Target, a cyclase: MATFSATKTSEATVEHPSDLVWDVLTDPTAIARLTPMVRSITTSTGPDGDLWHWQLAKIDVLGKSFELGFTELMTYDPKTRITFRHSPVGTEHAGTDGPYDLLDVGTDSTHLRIELTVTVDLPFPRLARPAVEASMHGVLAAMGAGFGRSIEKELRARAARRR

Starting design, an 86-residue minibinder: DDEELEVLALVILFSIMIQFAIEYAKDGDKDDYEEVKKIYRKFKREAKKNGGISLEIVEDFMKELIKVLEKIEEEDGFEFDFDDDN

This is the structural model for those sequences.
Amino acid sequence: MATFSATKTSEATVEHPSDLVWDVLTDPTAIARLTPMVRSITTSTGPDGDLWHWQLAKIDVLGKSFELGFTELMTYDPKTRITFRHSPVGTEHAGTDGPYDLLDVGTDSTHLRIELTVTVDLPFPRLARPAVEASMHGVLAAMGAGFGRSIEKELRARAARRR
Amino acid sequence: DDEELEVLALVILFSIMIQFAIEYAKDGDKDDYEEVKKIYRKFKREAKKNGGISLEIVEDFMKELIKVLEKIEEEDGFEFDFDDDN
Repeated sequence: MATFSATKTSEATVEHPSDLVWDVLTDPTAIARLTPMVRSITTSTGPDGDLWHWQLAKIDVLGKSFELGFTELMTYDPKTRITFRHSPVGTEHAGTDGPYDLLDVGTDSTHLRIELTVTVDLPFPRLARPAVEASMHGVLAAMGAGFGRSIEKELRARAARRR
Repeated sequence: DDEELEVLALVILFSIMIQFAIEYAKDGDKDDYEEVKKIYRKFKREAKKNGGISLEIVEDFMKELIKVLEKIEEEDGFEFDFDDDN
């Protein structure tokens, strides 16, 4: 068993106020709907902050099925930073870490920075080959693909309800 | 052996990537969805050939899929950078 990790930083300016962006990013029901391969996010309150219990949909690999779950400790600097940290319950073989950073850059404009680290345990020796590094980047790319489009759609819907 | 385990790890990661991408594309851009599905069909065809999947083959499919995924993210107006792990 070896641990593999990679980090991706993503940035964009979205034409929505930061309080609206914050509301989406701190809503576990919305995030579960917006994130591919997520079956559910359930929450609980702990002494160090809110816990988000992620349950992924079943992953099929060459005729075998795998289910992954991981727990993230959420902490907040209100309306500017959302921090998530892998906080395993029992044995968890994958997790994420990073922040969302939100910066007002206009009345209805927010700069969003996402620094996402994915960590997984694999039943293999640690590998330093380019293929393994590319694979970790690939996982990060897959997790980020379409997120901007999905969050923009959600933001537009929420903005319309405010009118 | 070590190479067989490495191929298995890459196939697992590639399968995760494909399933994420297919779920994303269901409600998204039809052309992107067809491109992702085409990559997956090609991969399954290669897996059934005599000799199976080699390390080089899975690496090539991984690179092809990553290009499509990065294109999608850039089209959404995001700039991104990767930082390799130790």

The site took in a helical stretch of the target from Leu127 to Lys153, a strand from Thr7 to Ala12, and neighbouring residues including Pro36, Met37 and Ile59 to Leu62. All structures and binding effects described here were computed, not measured. Each variant was compared with the reference, meaning the best design up to that point. The first reference was the starting design, which the model could not place reliably on the target.

For E6Q+L69K+I72M, predicted binding moved downward. The edits removed a charge from the binder's first helix, added one to its third, and exchanged an isoleucine there for a more flexible methionine. Neither design had a dependable pose, so contacts could not explain the decline.

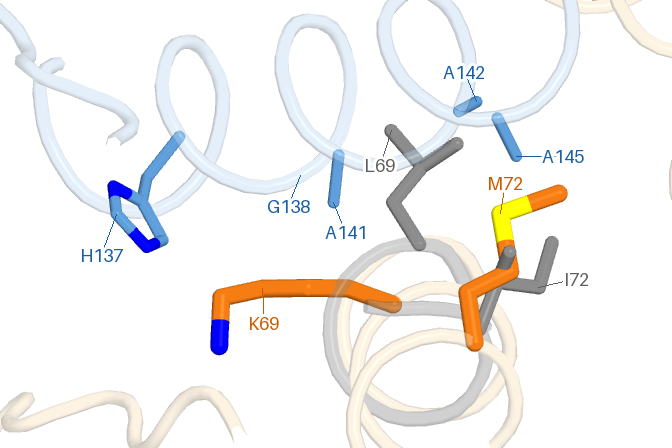
L69K+I72M near the target's Gly138, Ala141, Ala142 and Ala145, with the old binder laid onto the new pose, old side chains gray, new ones orange and target residues blue. Throughout, dashed lines are the polar contacts of just the one model drawn; the text counts only contacts that most of the models share.

A9G+S15L+F82I, compared with the reference, gave looser predicted binding. Glycine tends to destabilize a helix, and Ile82 took an aromatic ring off the binder's strand, but with the placement still uncertain neither could be blamed.

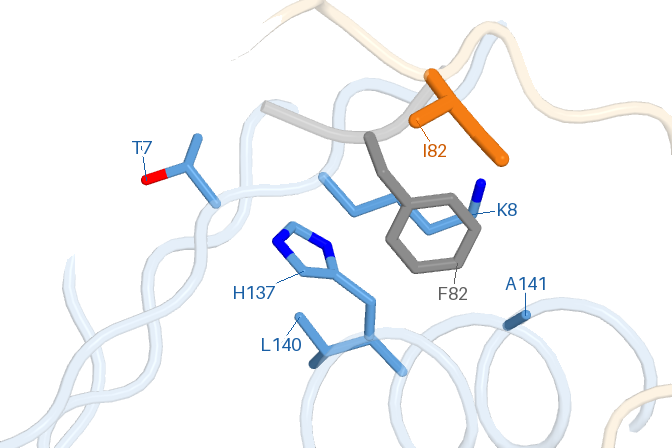
F82I beside the target's Thr7, Lys8, His137, Leu140 and Ala141.

Modelled with the target, the E6W+F78L+D83Y variant seemed a weaker binder. Aromatic rings replaced acids in the first helix and the strand, while a loop phenylalanine became leucine. No definite binding mode emerged.

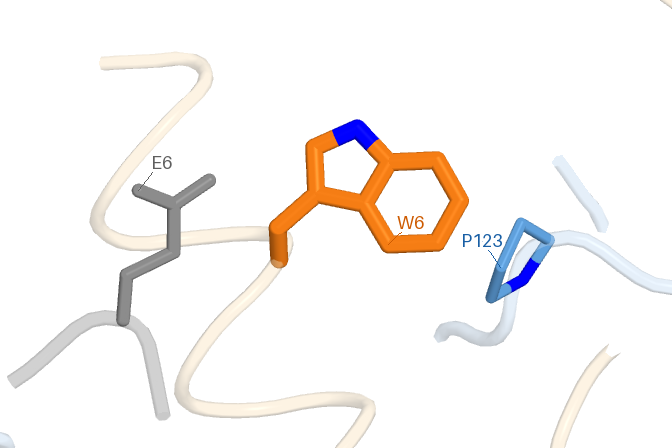
E6W near the target's Pro123, with the old binder laid onto the new pose.

With E6Y+Y24R+F78Y, the predicted direction was downward. The binder's first helix gained a ring at position 6 and traded one for a positive charge at 24, and loop residue 78 gained a hydroxyl. Again there were no trustworthy contacts to interpret.

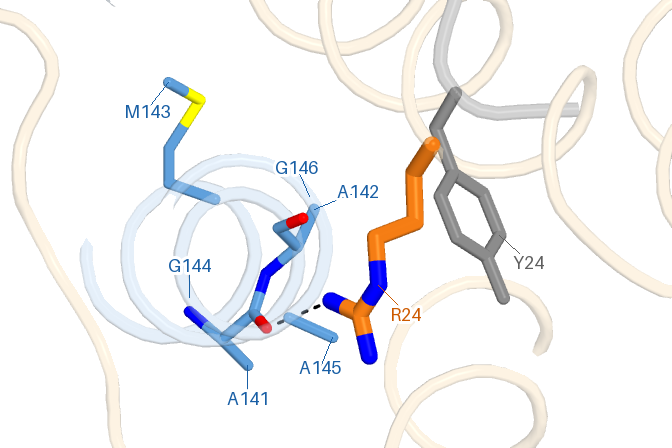
Y24R beside the target's Ala141 to Gly146, with the old binder laid onto the new pose.

L69I+D76S+D85N loosened computed binding relative to the reference. It put a beta-branched residue in the third helix and neutralized acids at that helix's end and in the tail. The pose remained unresolved, and the starting design stayed the reference.

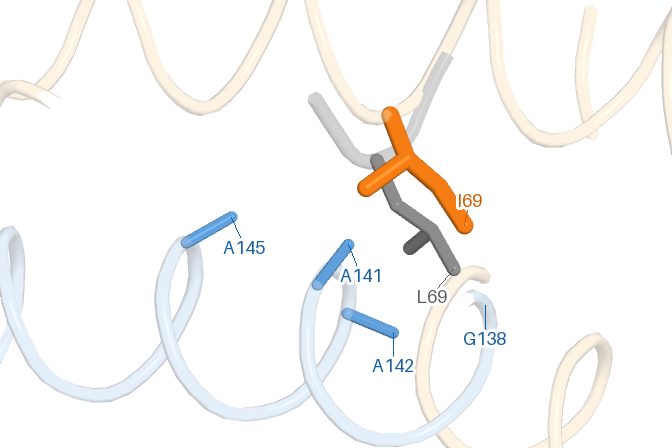
L69I beside the target's Gly138, Ala141, Ala142 and Ala145.

The G28D+D81K variant was modelled as a stronger binder and became the reference. The complex now had a credible pose, with the binder's Lys81 forming a backbone hydrogen bond to the target's Thr9, strand against strand. Asp28, in a binder loop, only grazed the target's Arg149. Such pairing does not use the side chain, so the gain may have been indirect, perhaps from less charge repulsion within the binder's acidic tail.

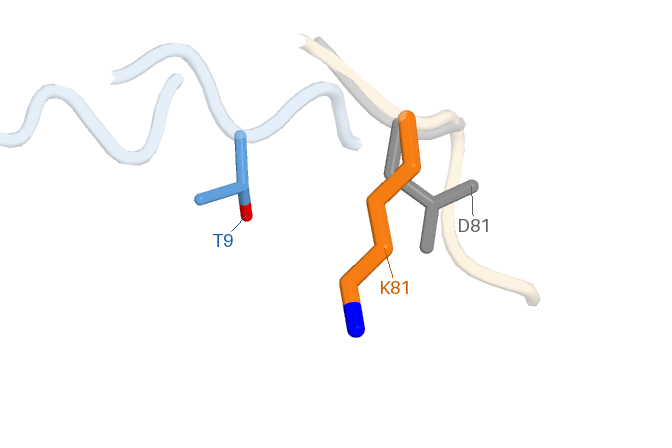
D81K beside the target's Thr9.

For Y24D+D28F+E79P, predicted binding fell sharply, and the pose became unreliable. The binder's Tyr24 had rested against the target's Pro36, Met143, Gly146 and Phe147 and hydrogen-bonded to the Met143 backbone, a largely nonpolar setting ill suited to aspartate. The binder's Glu79 had paired with the target's Glu11 through the backbone, and proline lacks the amide hydrogen that such pairing often needs. Either loss seemed more serious than that of the marginal Asp28 contact.

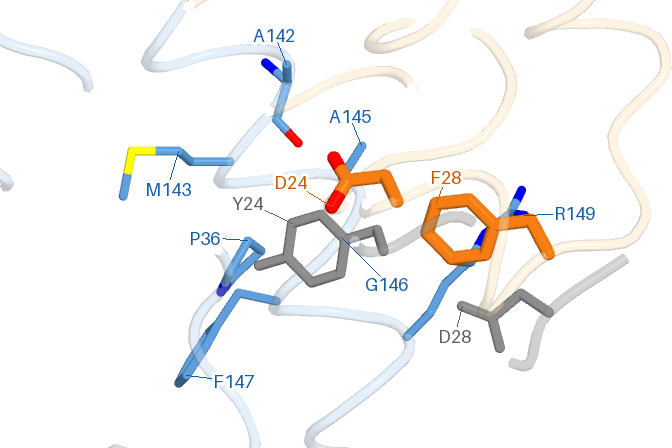
Y24D+D28F among the target's Pro36, Met143, Gly146, Phe147 and Arg149.

E6I+M62E+D83K gave tighter predicted binding than the reference, and all three edits were kept. The binder's Glu6 had touched the target's Leu127, and nonpolar Ile6 reached Ala128 as well. Glu62 preserved the methionine's contact with the target's Ser135 and added a hydrogen bond to it. Lys83 retained the backbone pairing with the target's Thr7 while removing a negative charge from beside the target's Glu115.

Packing along the first helix also shifted. The binder's Ile12, Leu13 and Ile16 picked up the target's Leu62, Val132 and Val61, respectively, while its Leu5 and Leu8 left Phe124 and its Val11 left Leu62. Each edit made chemical sense, but none was tested alone.

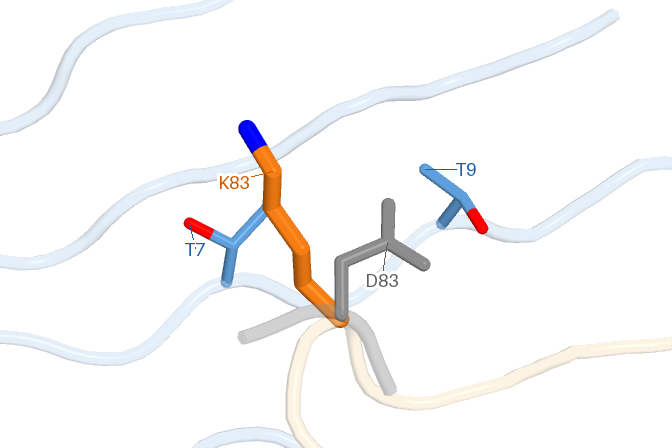
D83K beside the target's Thr7 and Thr9.

In the modelled complex, the L10A+I66V variant appeared to bind more weakly. The binder's Leu10 had lain against the target's Ala131, whereas alanine made no stable contact. Val66, in the third helix, only brushed the target's Gly138, which isoleucine had packed against. Such small target residues probably needed the longer side chains to reach them. The binder's Ile16 also lost the target's Val61, although its Phe82 gained Leu140.

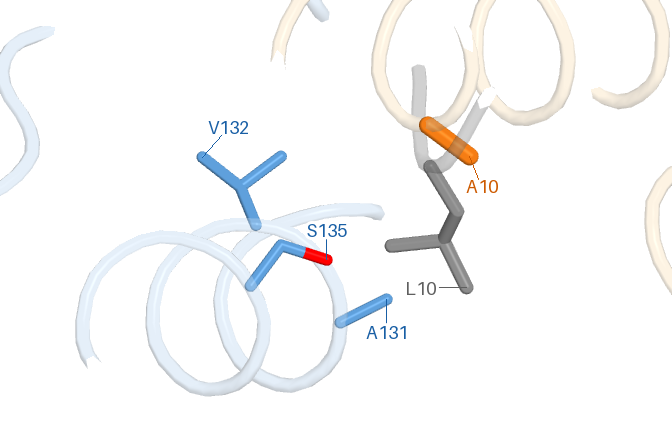
L10A beside the target's Ala131, Val132 and Ser135.

With E75Y+F80K+D85Q, the predicted trend was steeply downward, and no reliable pose survived. The binder's Glu75 had scarcely met the target's Arg149, and Asp85 had no lasting contact. Its Phe80, however, had packed against the target's Lys8 and Ser10. Replacing that ring with a positive charge near a lysine was the likeliest cause.

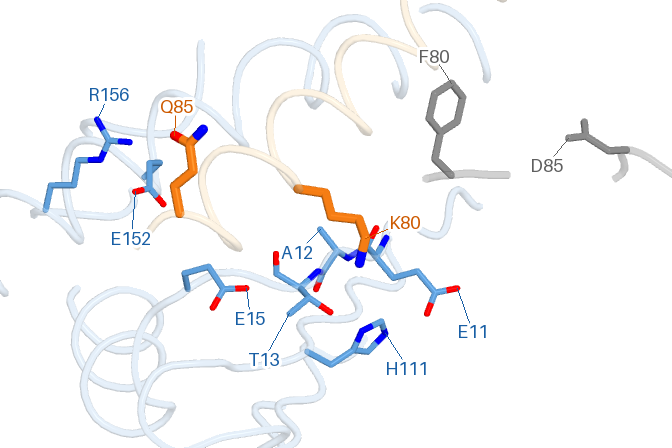
F80K+D85Q near the target's Glu11, Ala12, Thr13, Glu15 and His111, with the variant laid onto the earlier design's pose.

E23D+L69I+D84F produced much looser predicted binding than the reference and left the placement uncertain. The binder's Glu23 had contacted the target's Pro36 and Met37, and its Leu69 had covered Ala141, Ala142 and Ala145. Isoleucine branches closer to the backbone and may have fitted that flat patch poorly. Phe84 also put a greasy ring where aspartate had made no regular contact, so the cause stayed ambiguous.

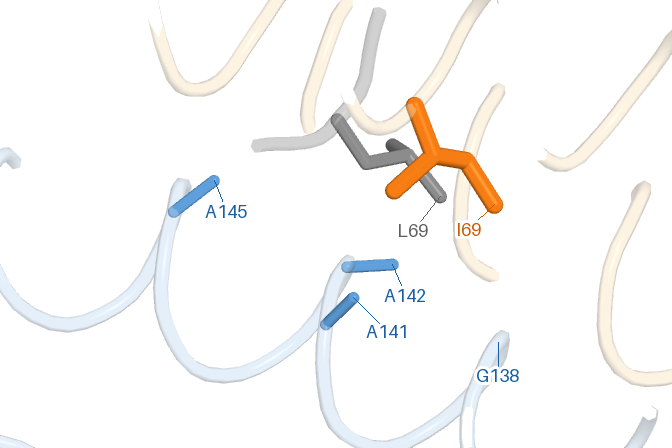
L69I against the target's Gly138, Ala141, Ala142 and Ala145.

The D2W+E79A variant was modelled as a far weaker binder. Near the binder's N-terminus, Trp2 sat on the target's Pro125, whereas aspartate had touched Leu127. Ala79 kept the backbone bond to the target's Glu11. The binder's Ile12 lost the target's Leu62 and Phe124, and its Ile16 lost Val61, while its Val11, Met17 and Phe82 gained Leu62, Ala142 and Ala141, respectively. The bulky ring may have nudged the first helix, but the contacts did not account for so large a drop.

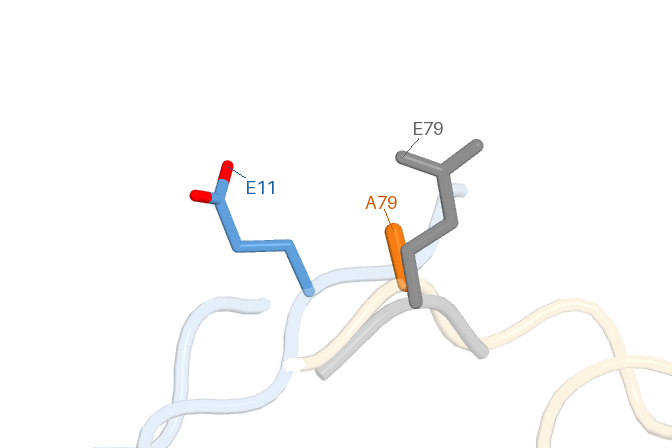
E79A beside the target's Glu11.

For L5R+K30D+K83R, predicted binding went down. This was despite new salt bridges from the binder's Asp30, where lysine had made no lasting contact, to the target's Arg149, and from Arg83 to the target's Glu115. Position 83 still paired with the target's Thr7, and Arg5, like leucine, only skimmed Pro125. However, the binder's Tyr24 shifted toward the target's Ala145, losing its packing on Met143 and a hydrogen bond to the Phe147 backbone. Ile16 again lost the target's Val61, and Phe82 gained Leu140. The added charge pairs apparently did not make up for a poorer fit of the first helix.

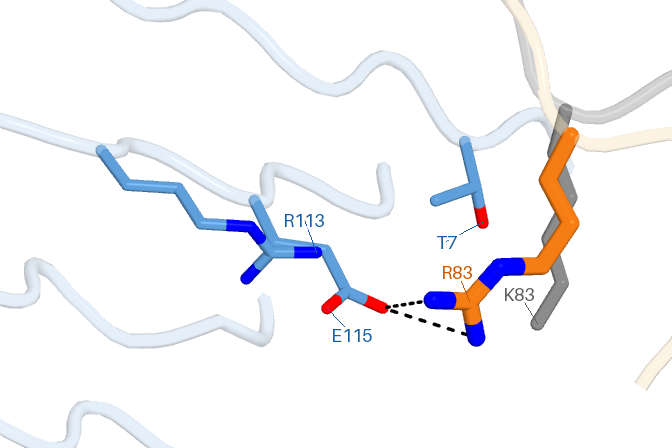
K83R beside the target's Thr7, Arg113 and Glu115.

F20M+E62M+D76K greatly loosened computed binding, and the model no longer settled on a pose. The binder's Phe20 had bridged the target's Pro36, Met37, Ala142 and Met143, a nonpolar surface well suited to a broad ring. Met62 could not replace glutamate's hydrogen bond to the target's Ser135. The binder's Asp76 had held the target's Arg149 through a salt bridge and a hydrogen bond to its backbone, and lysine would probably repel that arginine. Any of these could have contributed.

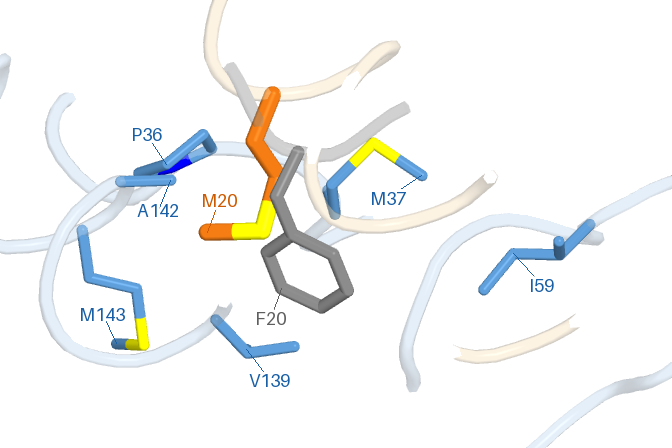
F20M among the target's Pro36, Met37, Ile59, Val139, Ala142 and Met143.

Modelled with the target, the E73D+D76Q+E79Y variant seemed a much weaker binder, with no dependable pose. The binder's Glu73 had formed a salt bridge with the target's Lys8 and a hydrogen bond with Ser10, which the shorter aspartate might not reach. Neutral Gln76 could not keep the salt bridge to the target's Arg149. Tyr79 added bulk where glutamate had paired with the target's Glu11 through the backbone.

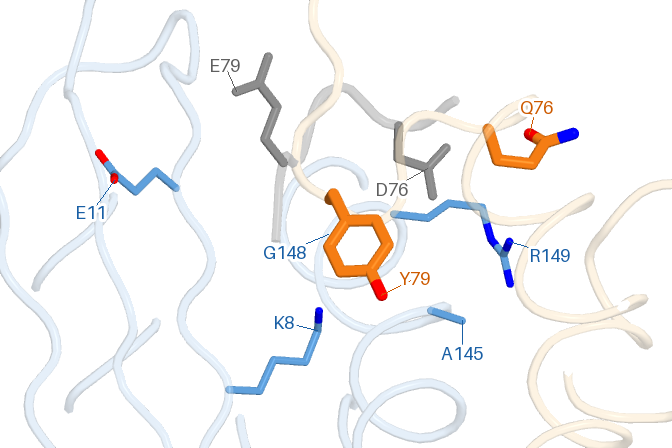
D76Q+E79Y near the target's Lys8, Glu11, Ala145, Gly148 and Arg149.

With M17A+E23D+E79D, predicted binding moved upward, and the variant became the reference. The binder's Ala17 kept methionine's contacts with the target's Gly138 and Val139, perhaps letting the helices sit closer. Asp23 stayed against the target's Pro36 and Met37 and added a hydrogen bond to the Met37 backbone, while Asp79 still paired with Glu11. The binder's Leu13 gained the target's Met136, its Ile66 gained His137, and its Glu62 moved its hydrogen bond from Ser135 to the Gly138 backbone. E23D had also appeared in a steep decline, so its effect probably depended on the accompanying edits or was outweighed by them.

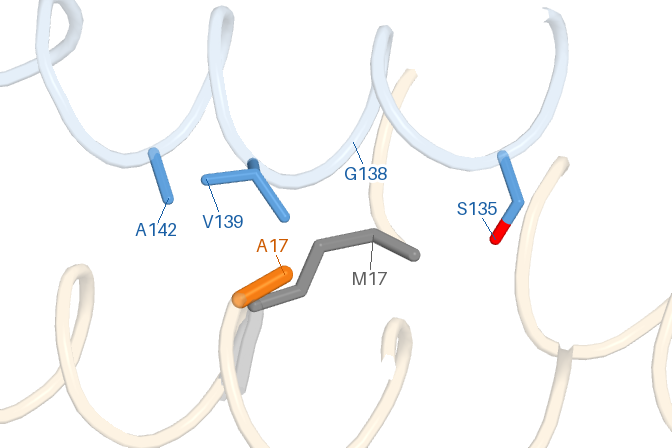
M17A beside the target's Ser135, Gly138, Val139 and Ala142.

That variant was the best overall. It carried E6I+M17A+E23D+G28D+M62E+E79D+D81K+D83K and was predicted to bind far better than the starting design, through a well-defined interface.

Final design: DDEELIVLALVILFSIAIQFAIDYAKDDDKDDYEEVKKIYRKFKREAKKNGGISLEIVEDFEKELIKVLEKIEEEDGFDFKFKDDN

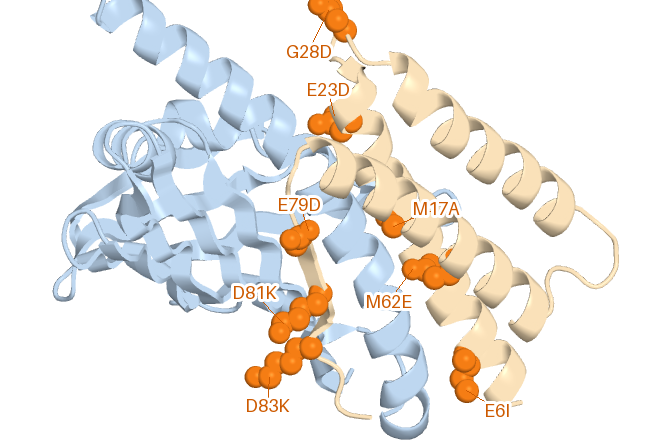
The whole final complex, with the target pale blue, the binder pale orange and the side chains that differ from the start as orange spheres.

The predictions favored a nonpolar face on the binder's first helix, with aliphatic side chains at 6, 10, 12, 13 and 16, alanine at 17 against the target's Gly138 and Val139, and aromatic Phe20 and Tyr24 against its Pro36 and Met143. On the third helix, they favored Ile66 and Leu69 over the target's glycine and alanine patch. Acids suited binder positions 23 and 62, facing the target's backbone, and 73 and 76, facing its Lys8 and Arg149. Binder residues 79, 81 and 83 paired with the target's strand, with an acid favored at 79, lysines at 81 and 83, and phenylalanines packing at 78, 80 and 82.

The predictions argued against shortening the side chains at 10 and 66, replacing the interface rings, giving up the acid at 76, putting proline in the strand, or adding salt bridges at the expense of helix packing. Because every variant combined edits, these preferences remained inferences about individual positions.